# Substitutions in a nanobody against a phage protein

Our target was a phage protein, or possibly one domain of it: MPRPRKVKSAKMQFLHGVWTLDEFAAASPRSVSWWQKNIYNYPEVANFSNWNDKSYHEQWAFDAVKANDWLIKKFVYKQV

We started from this nanobody, numbered sequentially like the target: QVQLVESGGGLVQAGDSLRLSCAASGLTFSENPSGWFRQAPGREREFVASIKEDGEIIYGTDSVKGRFAISRDNAKNTMYLQMNSLKPEDTAVYYCAALRKTPTGNYNVYWGQGTQVTVSS

Predicted starting complex, target first:
């Protein structure tokens, strides 16, 4: 029996539940660092994140379904 | 109906100060998060600073932190941006914005018309 090839696992993206900033960034063409600097440019993110409710030191949390839809609109269709 | 009206922009020299004002009707800054954005020619709109209903302040980039100060006067329902030590790279149209939560839990984003700030070297 041939030995299975070692496959580097990709990070799983679930299209439900709550994303961290890392998961949000991984679903986009931008790094976590880029989003840390630039996420505030987009106040509409409040509609699918804790943007308005988090303190500066709290972790980001995103509605995965809505965040994914927004990222597609922004980066694929350039509509936002 | 919500209206946000910016004022206080103009042409100044590098090193000067300006204070921008944003007067609101149809929403109150003490109950709705609000802030300032700017857009230079050929660039995407950039976050400058925000103030939440509880008074927590967030500044966008390190280049504005320490030079710009956001504040509000709840009695006048007016938000301010004090801009000190202005540089040519601060040249932009400055917009005020506010978020108001709908009954369904979504936010509407309201924008002012913008006020031009031009900083000559």
């Amino acid at each position: 029996m041939p030995r299975p090839r070692k496959v580097k696992s990709a990070k799983m993206q679930f299209l439900h539940g709550v994303w961290t900033l890392d998961e949000f960034a991984a679903a986009s063409p931008r790094s976590v660092s880029w989003w840390q600097k630039n996420i505030y440019n987009y106040p509409e993110v409040a509609n699918f994140s804790n943007w308005n409710d988090k303190s500066y030191h709290e972790q980001w949390a995103f509605d995965a379904v809505k965040a994914n839809d927004w990222l597609i609109k922004k980066f694929v269709y350039k509509q936002v | 109906q919500v209206q946000l009206v910016e004022s206080g922009g103009g042409l100044v020299q590098a090193g000067d100060s300006l204070r921008l004002s944003c007067a609101a009707s149809g929403l109150t800054f003490s109950e709705n998060p609000s802030g300032w954005f700017r857009q230079a020619p050929g660039r995407e709109r950039e976050f400058v600073a925000s103030i939440k209903e509880d008074g927590e302040i967030i500044y966008g980039t390190d280049s504005v932190k320490g030079r710009f100060a956001i504040s509000r006067d709840n009695a006048k329902n007016t938000m301010y941006l004090q801009m000190n030590s202005l540089k040519p790279e601060d040249t932009a149209v400055y917009y005020c914005a506010a978020l108001r939560k709908t009954p369904t839990g979504n936010y509407n984003v309201y924008w002012g018309q913008g006020t031009q700030v031009t900083v000559s070297s």

The structures and binding effects here, however plausible, were all computed rather than measured.

## Trial 1: E56M and Y107D

We began in two binder loops. E56, in CDR2, hydrogen-bonded to the backbone of target Y56. Y107, in CDR3, lay against target A46 and N52, hydrogen-bonding to N52 and, through a backbone bond, to N47.

Predicted binding for the E56M/Y107D variant seemed far weaker than for the starting design, which remained the current lead. No reliable pose emerged, and we could not separate the two effects.

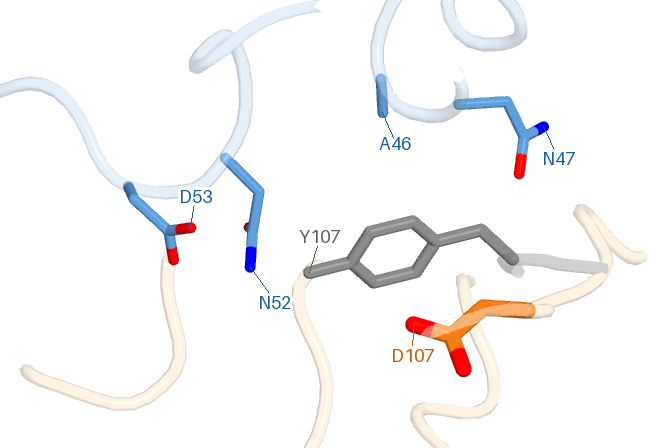
Y107D overlaid on the earlier pose, with the old side chain gray, the new one orange, and target A46, N47, N52 and D53 blue. In every panel, a dashed line is a polar contact in that particular model; the text goes by what most predictions agree on, which may be fewer bonds.

## Trial 2: L99K and Y107K

Next, lysines replaced two CDR3 residues: Y107 and L99, which rested against target W51.

Our model estimated that the pair greatly diminished binding, and it could not place the binder with confidence. Charged groups may have suited these packing sites poorly, though either substitution could have been responsible.

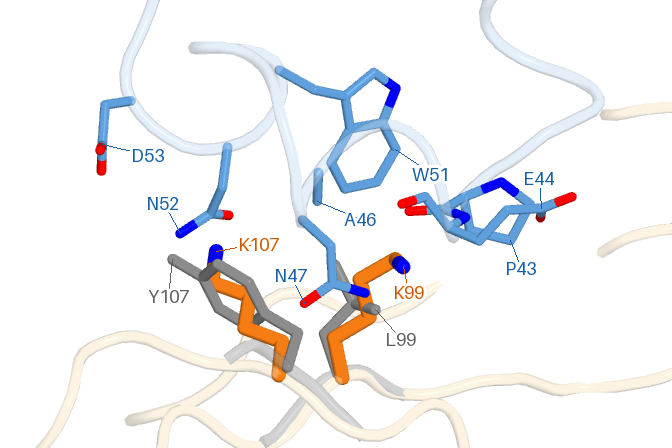
L99K and Y107K overlaid on the earlier pose, near target A46, N47, W51 and N52.

## Trial 3: K52Y

In CDR2, K52 hydrogen-bonded to the backbone of target N52 and K54.

The K52Y form was predicted to grip the target far less tightly. It had no dependable pose, but a rigid ring probably could not reach backbone carbonyls as a flexible lysine could.

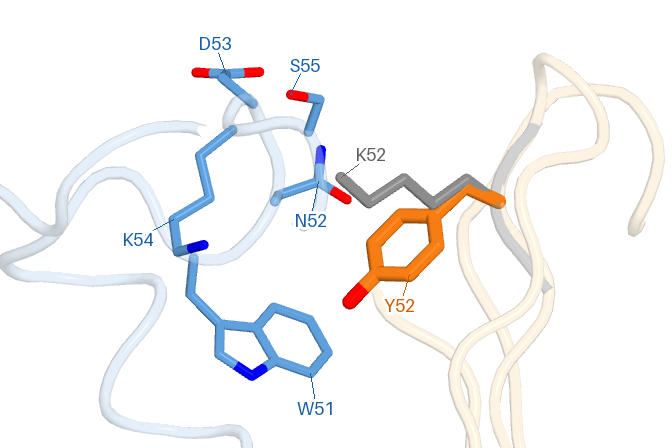
K52Y overlaid on the earlier pose, beside target N52, D53 and K54.

## Trial 4: Y107T

Here threonine replaced binder Y107, removing the ring that lay against target A46 and N52.

So, Y107T versus the current lead: the variant bound far more weakly in the prediction. Its placement was uncertain, but changing this position alone was enough, perhaps because threonine offered too little packing surface.

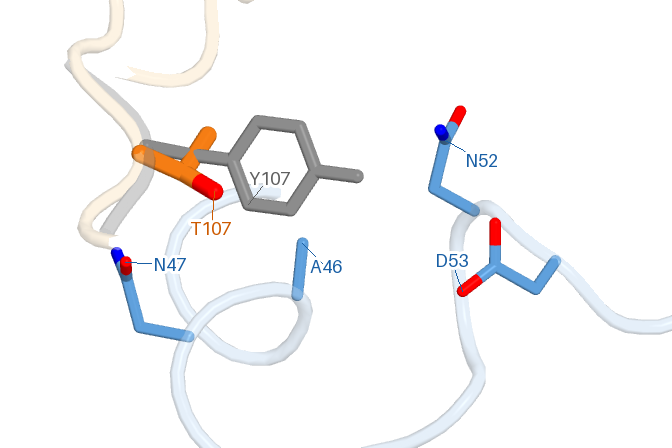
Y107T overlaid on the earlier pose, beside target A46, N47 and N52.

## Trial 5: I58Y and Y107P

I58, in CDR2, touched target Y40. It became tyrosine, while binder Y107 became proline.

Computed binding for this variant seemed much weaker than for the current lead, still our starting design. There was no trustworthy pose. Losing the ring at 107 might have sufficed, so we learned little about I58Y.

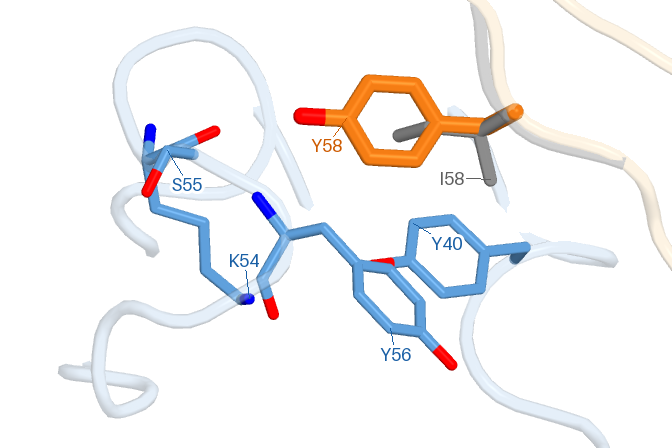
I58Y overlaid on the earlier pose, near target Y40 and Y56.

## Trial 6: P33W

Over in CDR1, P33 touched just N52 of the target.

Our model estimated that P33W greatly boosted binding, and it became the current lead. Tryptophan kept that contact and also reached target P43 and W51. Its broad ring probably covered nonpolar surface beyond proline's reach.

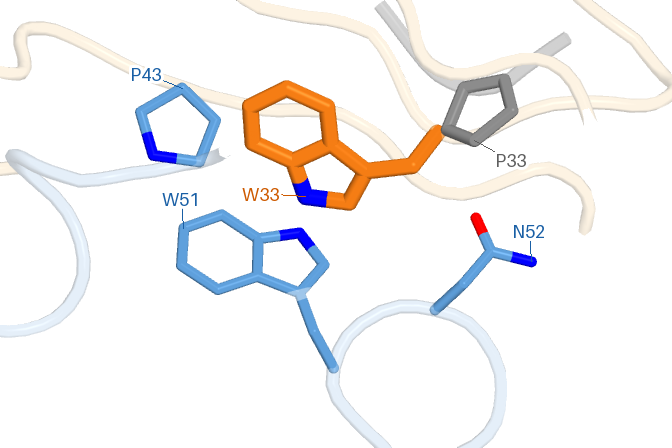
P33W with target P43, W51 and N52.

## Trial 7: Y107W

What about a larger ring for binder Y107, against target A46 and N52?

The Y107W form was predicted to grip about as tightly, and was not kept. Tryptophan lost the hydrogen bond to target N52, but retained the packing and backbone bond, and also leaned on target N47. The aromatic face apparently mattered more than the lost bond.

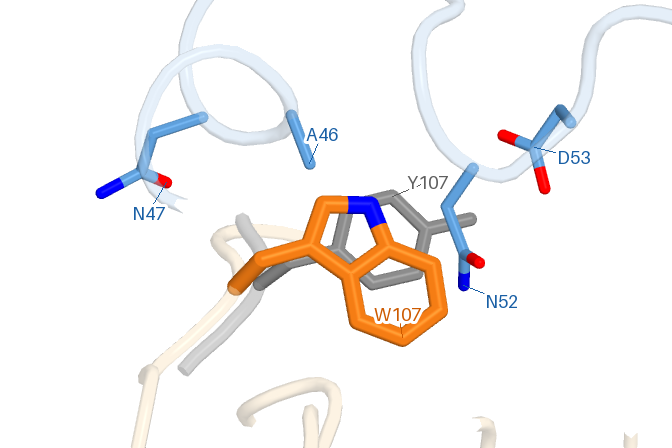
Y107W with target A46, N47 and N52.

## Trial 8: E56R and V109I

In the current lead, E56 only grazed target K54, S55 and Y56, while V109, in CDR3, sat against target P43 and E44.

So, E56R/V109I versus the current lead: predicted binding was about the same, and the lead stayed. Arginine hydrogen-bonded to the backbone of target K54, and isoleucine touched target E44 but no longer P43. Both substitutions may have been neutral, or they may have cancelled out.

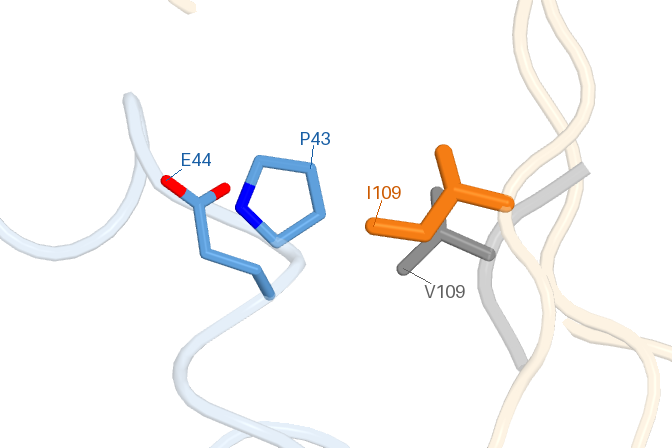
V109I with target P43 and E44.

## Trial 9: L99F

Binder L99 now nestled against target W51 and N52.

Modelled binding for L99F seemed weaker than for the current lead. Phenylalanine kept both contacts and added target P43 and A46, while binder E56 met target S55. But binder Y107 lost its packing against A46, suggesting that the new ring crowded its neighbour.

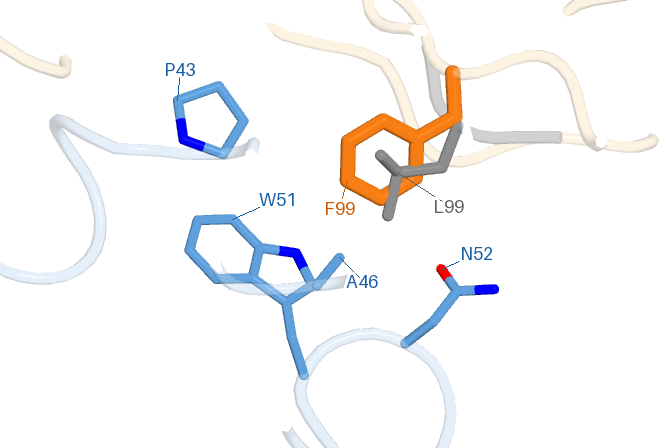
L99F with target P43, A46, W51 and N52.

## Trial 10: W33V

Binder W33 spanned target P43, W51 and N52.

Our model estimated that W33V sharply diminished binding. The binder took a different pose, with valine against target N41 and P43. A short, branched side chain probably could not reach target W51 and support the earlier arrangement.

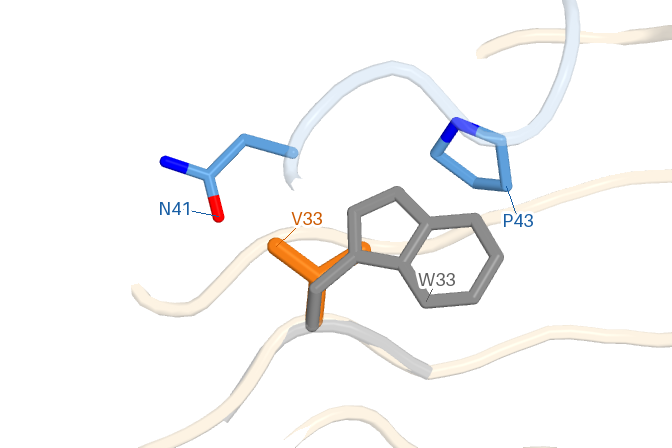
W33V with target N41 and P43, the old binder overlaid on the new pose.

## Trial 11: L99S and V109N

Two nonpolar binder residues turned polar together: L99, against target W51 and N52, and V109, against target P43 and E44.

This form was predicted to hold the target far less tightly. Serine only brushed target N52, asparagine hydrogen-bonded to the backbone of target P43, and binder Y107 lost its hydrogen bond to N52. Lost nonpolar packing was a likely cause, though neither substitution was tested alone.

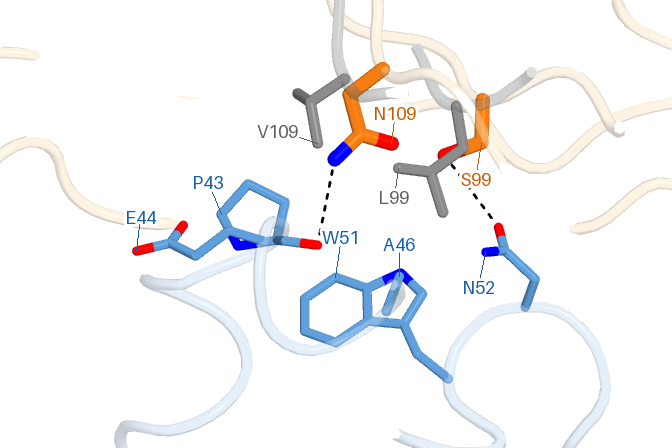
L99S and V109N with target P43, E44, W51 and N52.

## Trial 12: L99Y

Then tyrosine replaced binder L99, beside target W51 and N52.

So, L99Y versus the current lead: the variant was expected to bind far more weakly. Tyrosine touched target P43, A46 and N52 and hydrogen-bonded to the P43 backbone, but left W51. The new contacts apparently could not replace leucine's fit.

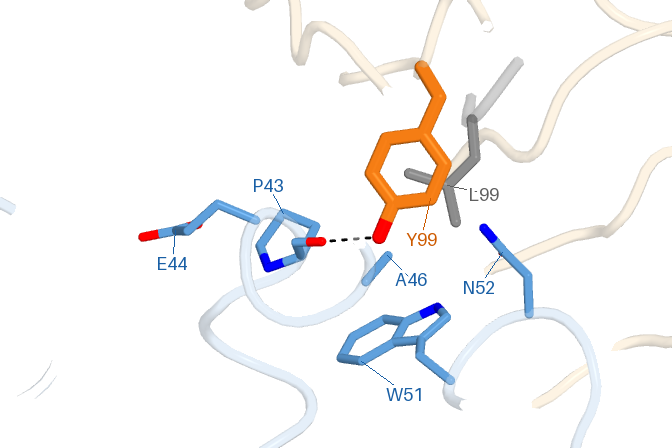
L99Y with target P43, A46, W51 and N52.

## Trial 13: F29L and I58R

F29, in CDR1, had no consistent target contact, and binder I58 by now only skimmed target Y40.

Predicted binding for F29L/I58R seemed stronger, and this variant, still carrying W33, became the current lead. Leucine made no lasting contact either, while arginine settled against target Y40. Arginine can lie favorably along an aromatic ring, which may explain the gain, but an indirect effect of F29L remained possible.

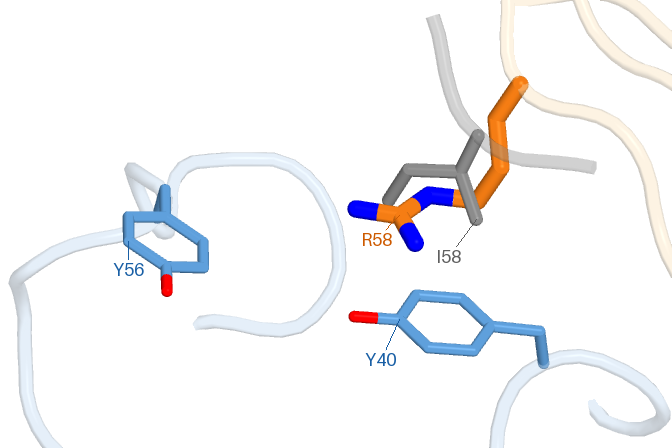
I58R with target Y40 and Y56.

## Trial 14: Y107F

Binder Y107 retained its original contacts and now also hydrogen-bonded to target D53.

Our model estimated that Y107F left binding about unchanged, so tyrosine stayed. Phenylalanine kept the packing and backbone bond, without the hydrogen bonds to target N52 and D53. Elsewhere, binder R58 gained a hydrogen bond to target Y40, while binder F47, K52 and V109 lost contacts. The hydroxyl appeared dispensable.

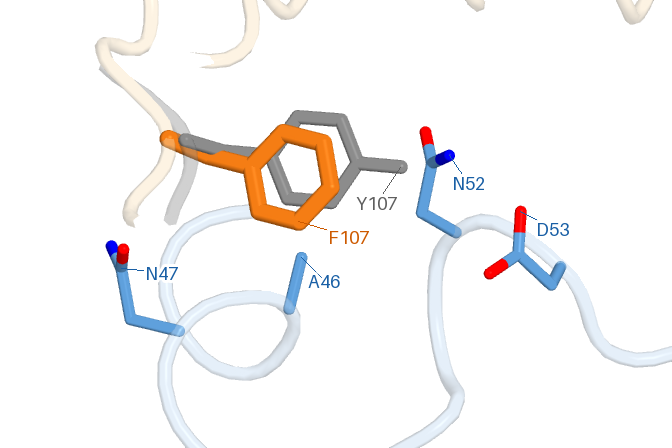
Y107F with target A46, N47, N52 and D53.

## Trial 15: Y107K

This time lysine alone replaced binder Y107, putting a positive charge near its partner, target D53.

The Y107K form was predicted to grip much less tightly. Yet lysine preserved the contacts with target A46, N47 and N52 and formed a salt bridge with D53. Elsewhere, binder E53 came close to that like-charged aspartate, binder E44 lost its salt bridge to target K74, and binder K52 lost its bond to the target N52 backbone. A ring at 107 may have helped seat the whole interface.

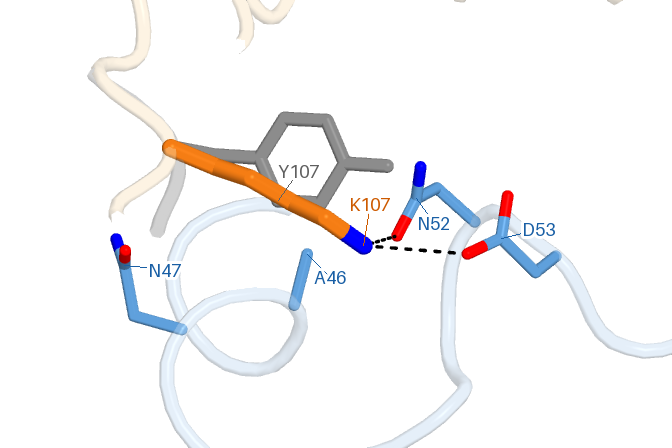
Y107K with target A46, N47, N52 and D53.

## Trial 16: L99Y

L99Y came up again, now alongside L29 and R58 in the binder. The leucine still touched target W51 and N52.

So, L99Y versus this lead: the variant bound far more weakly in the model. Tyrosine touched only target A46. Binder W33 picked up target P43, but the salt bridge to target K74 disappeared. Again, tyrosine seemed unable to fit against target W51.

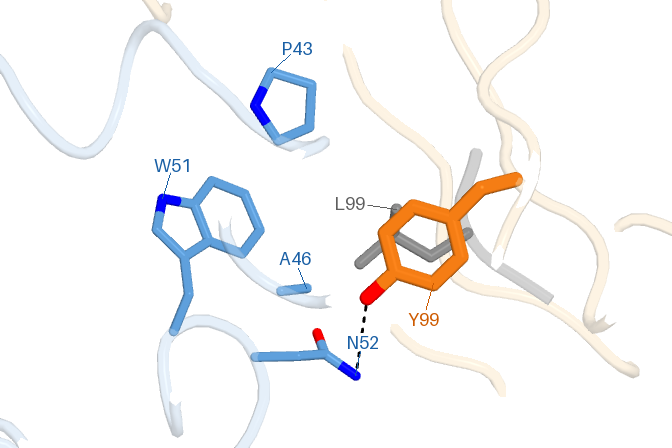
L99Y with target P43, A46, W51 and N52.

## Trial 17: W33A

In the current lead, W33 rested only against target W51.

Computed binding for W33A seemed weaker than for that lead. Alanine lost the contact and scarcely reached target N52, presumably because a methyl group was too short.

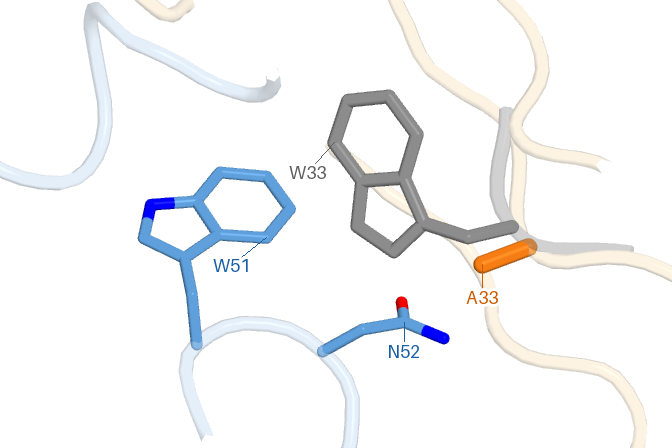
W33A with target W51 and N52.

## Trial 18: W33M

Methionine, long and flexible, replaced binder W33 against target W51.

Our model estimated that W33M made little difference to binding, and the current lead stood. Methionine reached target W51 and N52, although binder V109 lost touch with target E44. Position 33 apparently needed nonpolar reach more than aromaticity.

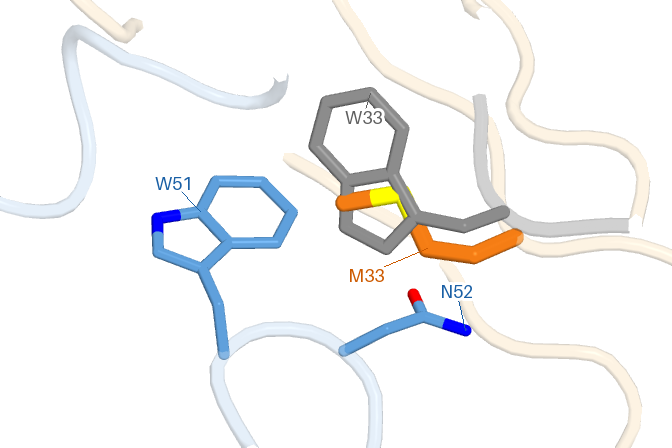
W33M with target W51 and N52.

## The design with F29L, P33W and I58R

The best design overall carried these three substitutions: QVQLVESGGGLVQAGDSLRLSCAASGLTLSENWSGWFRQAPGREREFVASIKEDGEIRYGTDSVKGRFAISRDNAKNTMYLQMNSLKPEDTAVYYCAALRKTPTGNYNVYWGQGTQVTVSS

It was predicted to bind far better than the start, with moderate confidence in its interface.

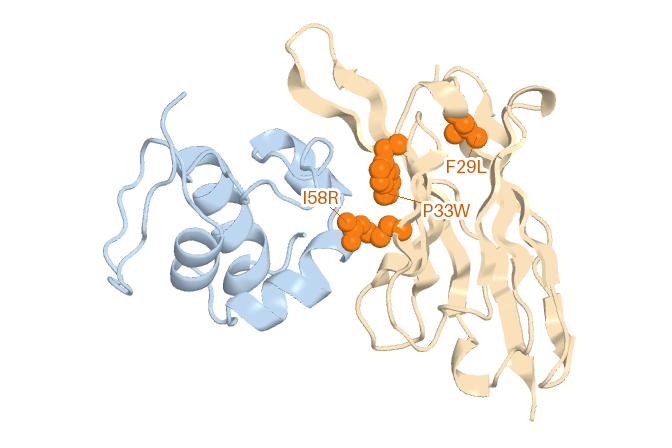
The final complex, with the target pale blue, the binder pale orange, and the F29L, P33W and I58R side chains as orange spheres.

So what did this target want? The predictions favored a long nonpolar side chain at binder position 33, tryptophan or methionine, reaching target W51. They favored leucine at 99 against target W51 and N52, and an aromatic ring at 107 against target A46 and N52. Lysine was preferred to tyrosine at binder position 52, and arginine at 58 beside target Y40 was favored, at least together with F29L.

Around these, binder V109 and framework residues F37, F47 and W111 covered target Y40, N41, P43 and E44, while binder E44 bonded to target Y42 and K74. The framework positions were never varied, so their preferences remained unknown.

The predictions argued against short side chains at binder position 33, bulky rings at 99, making 99 and 109 polar together, and giving up the ring at 107, even for a new salt bridge.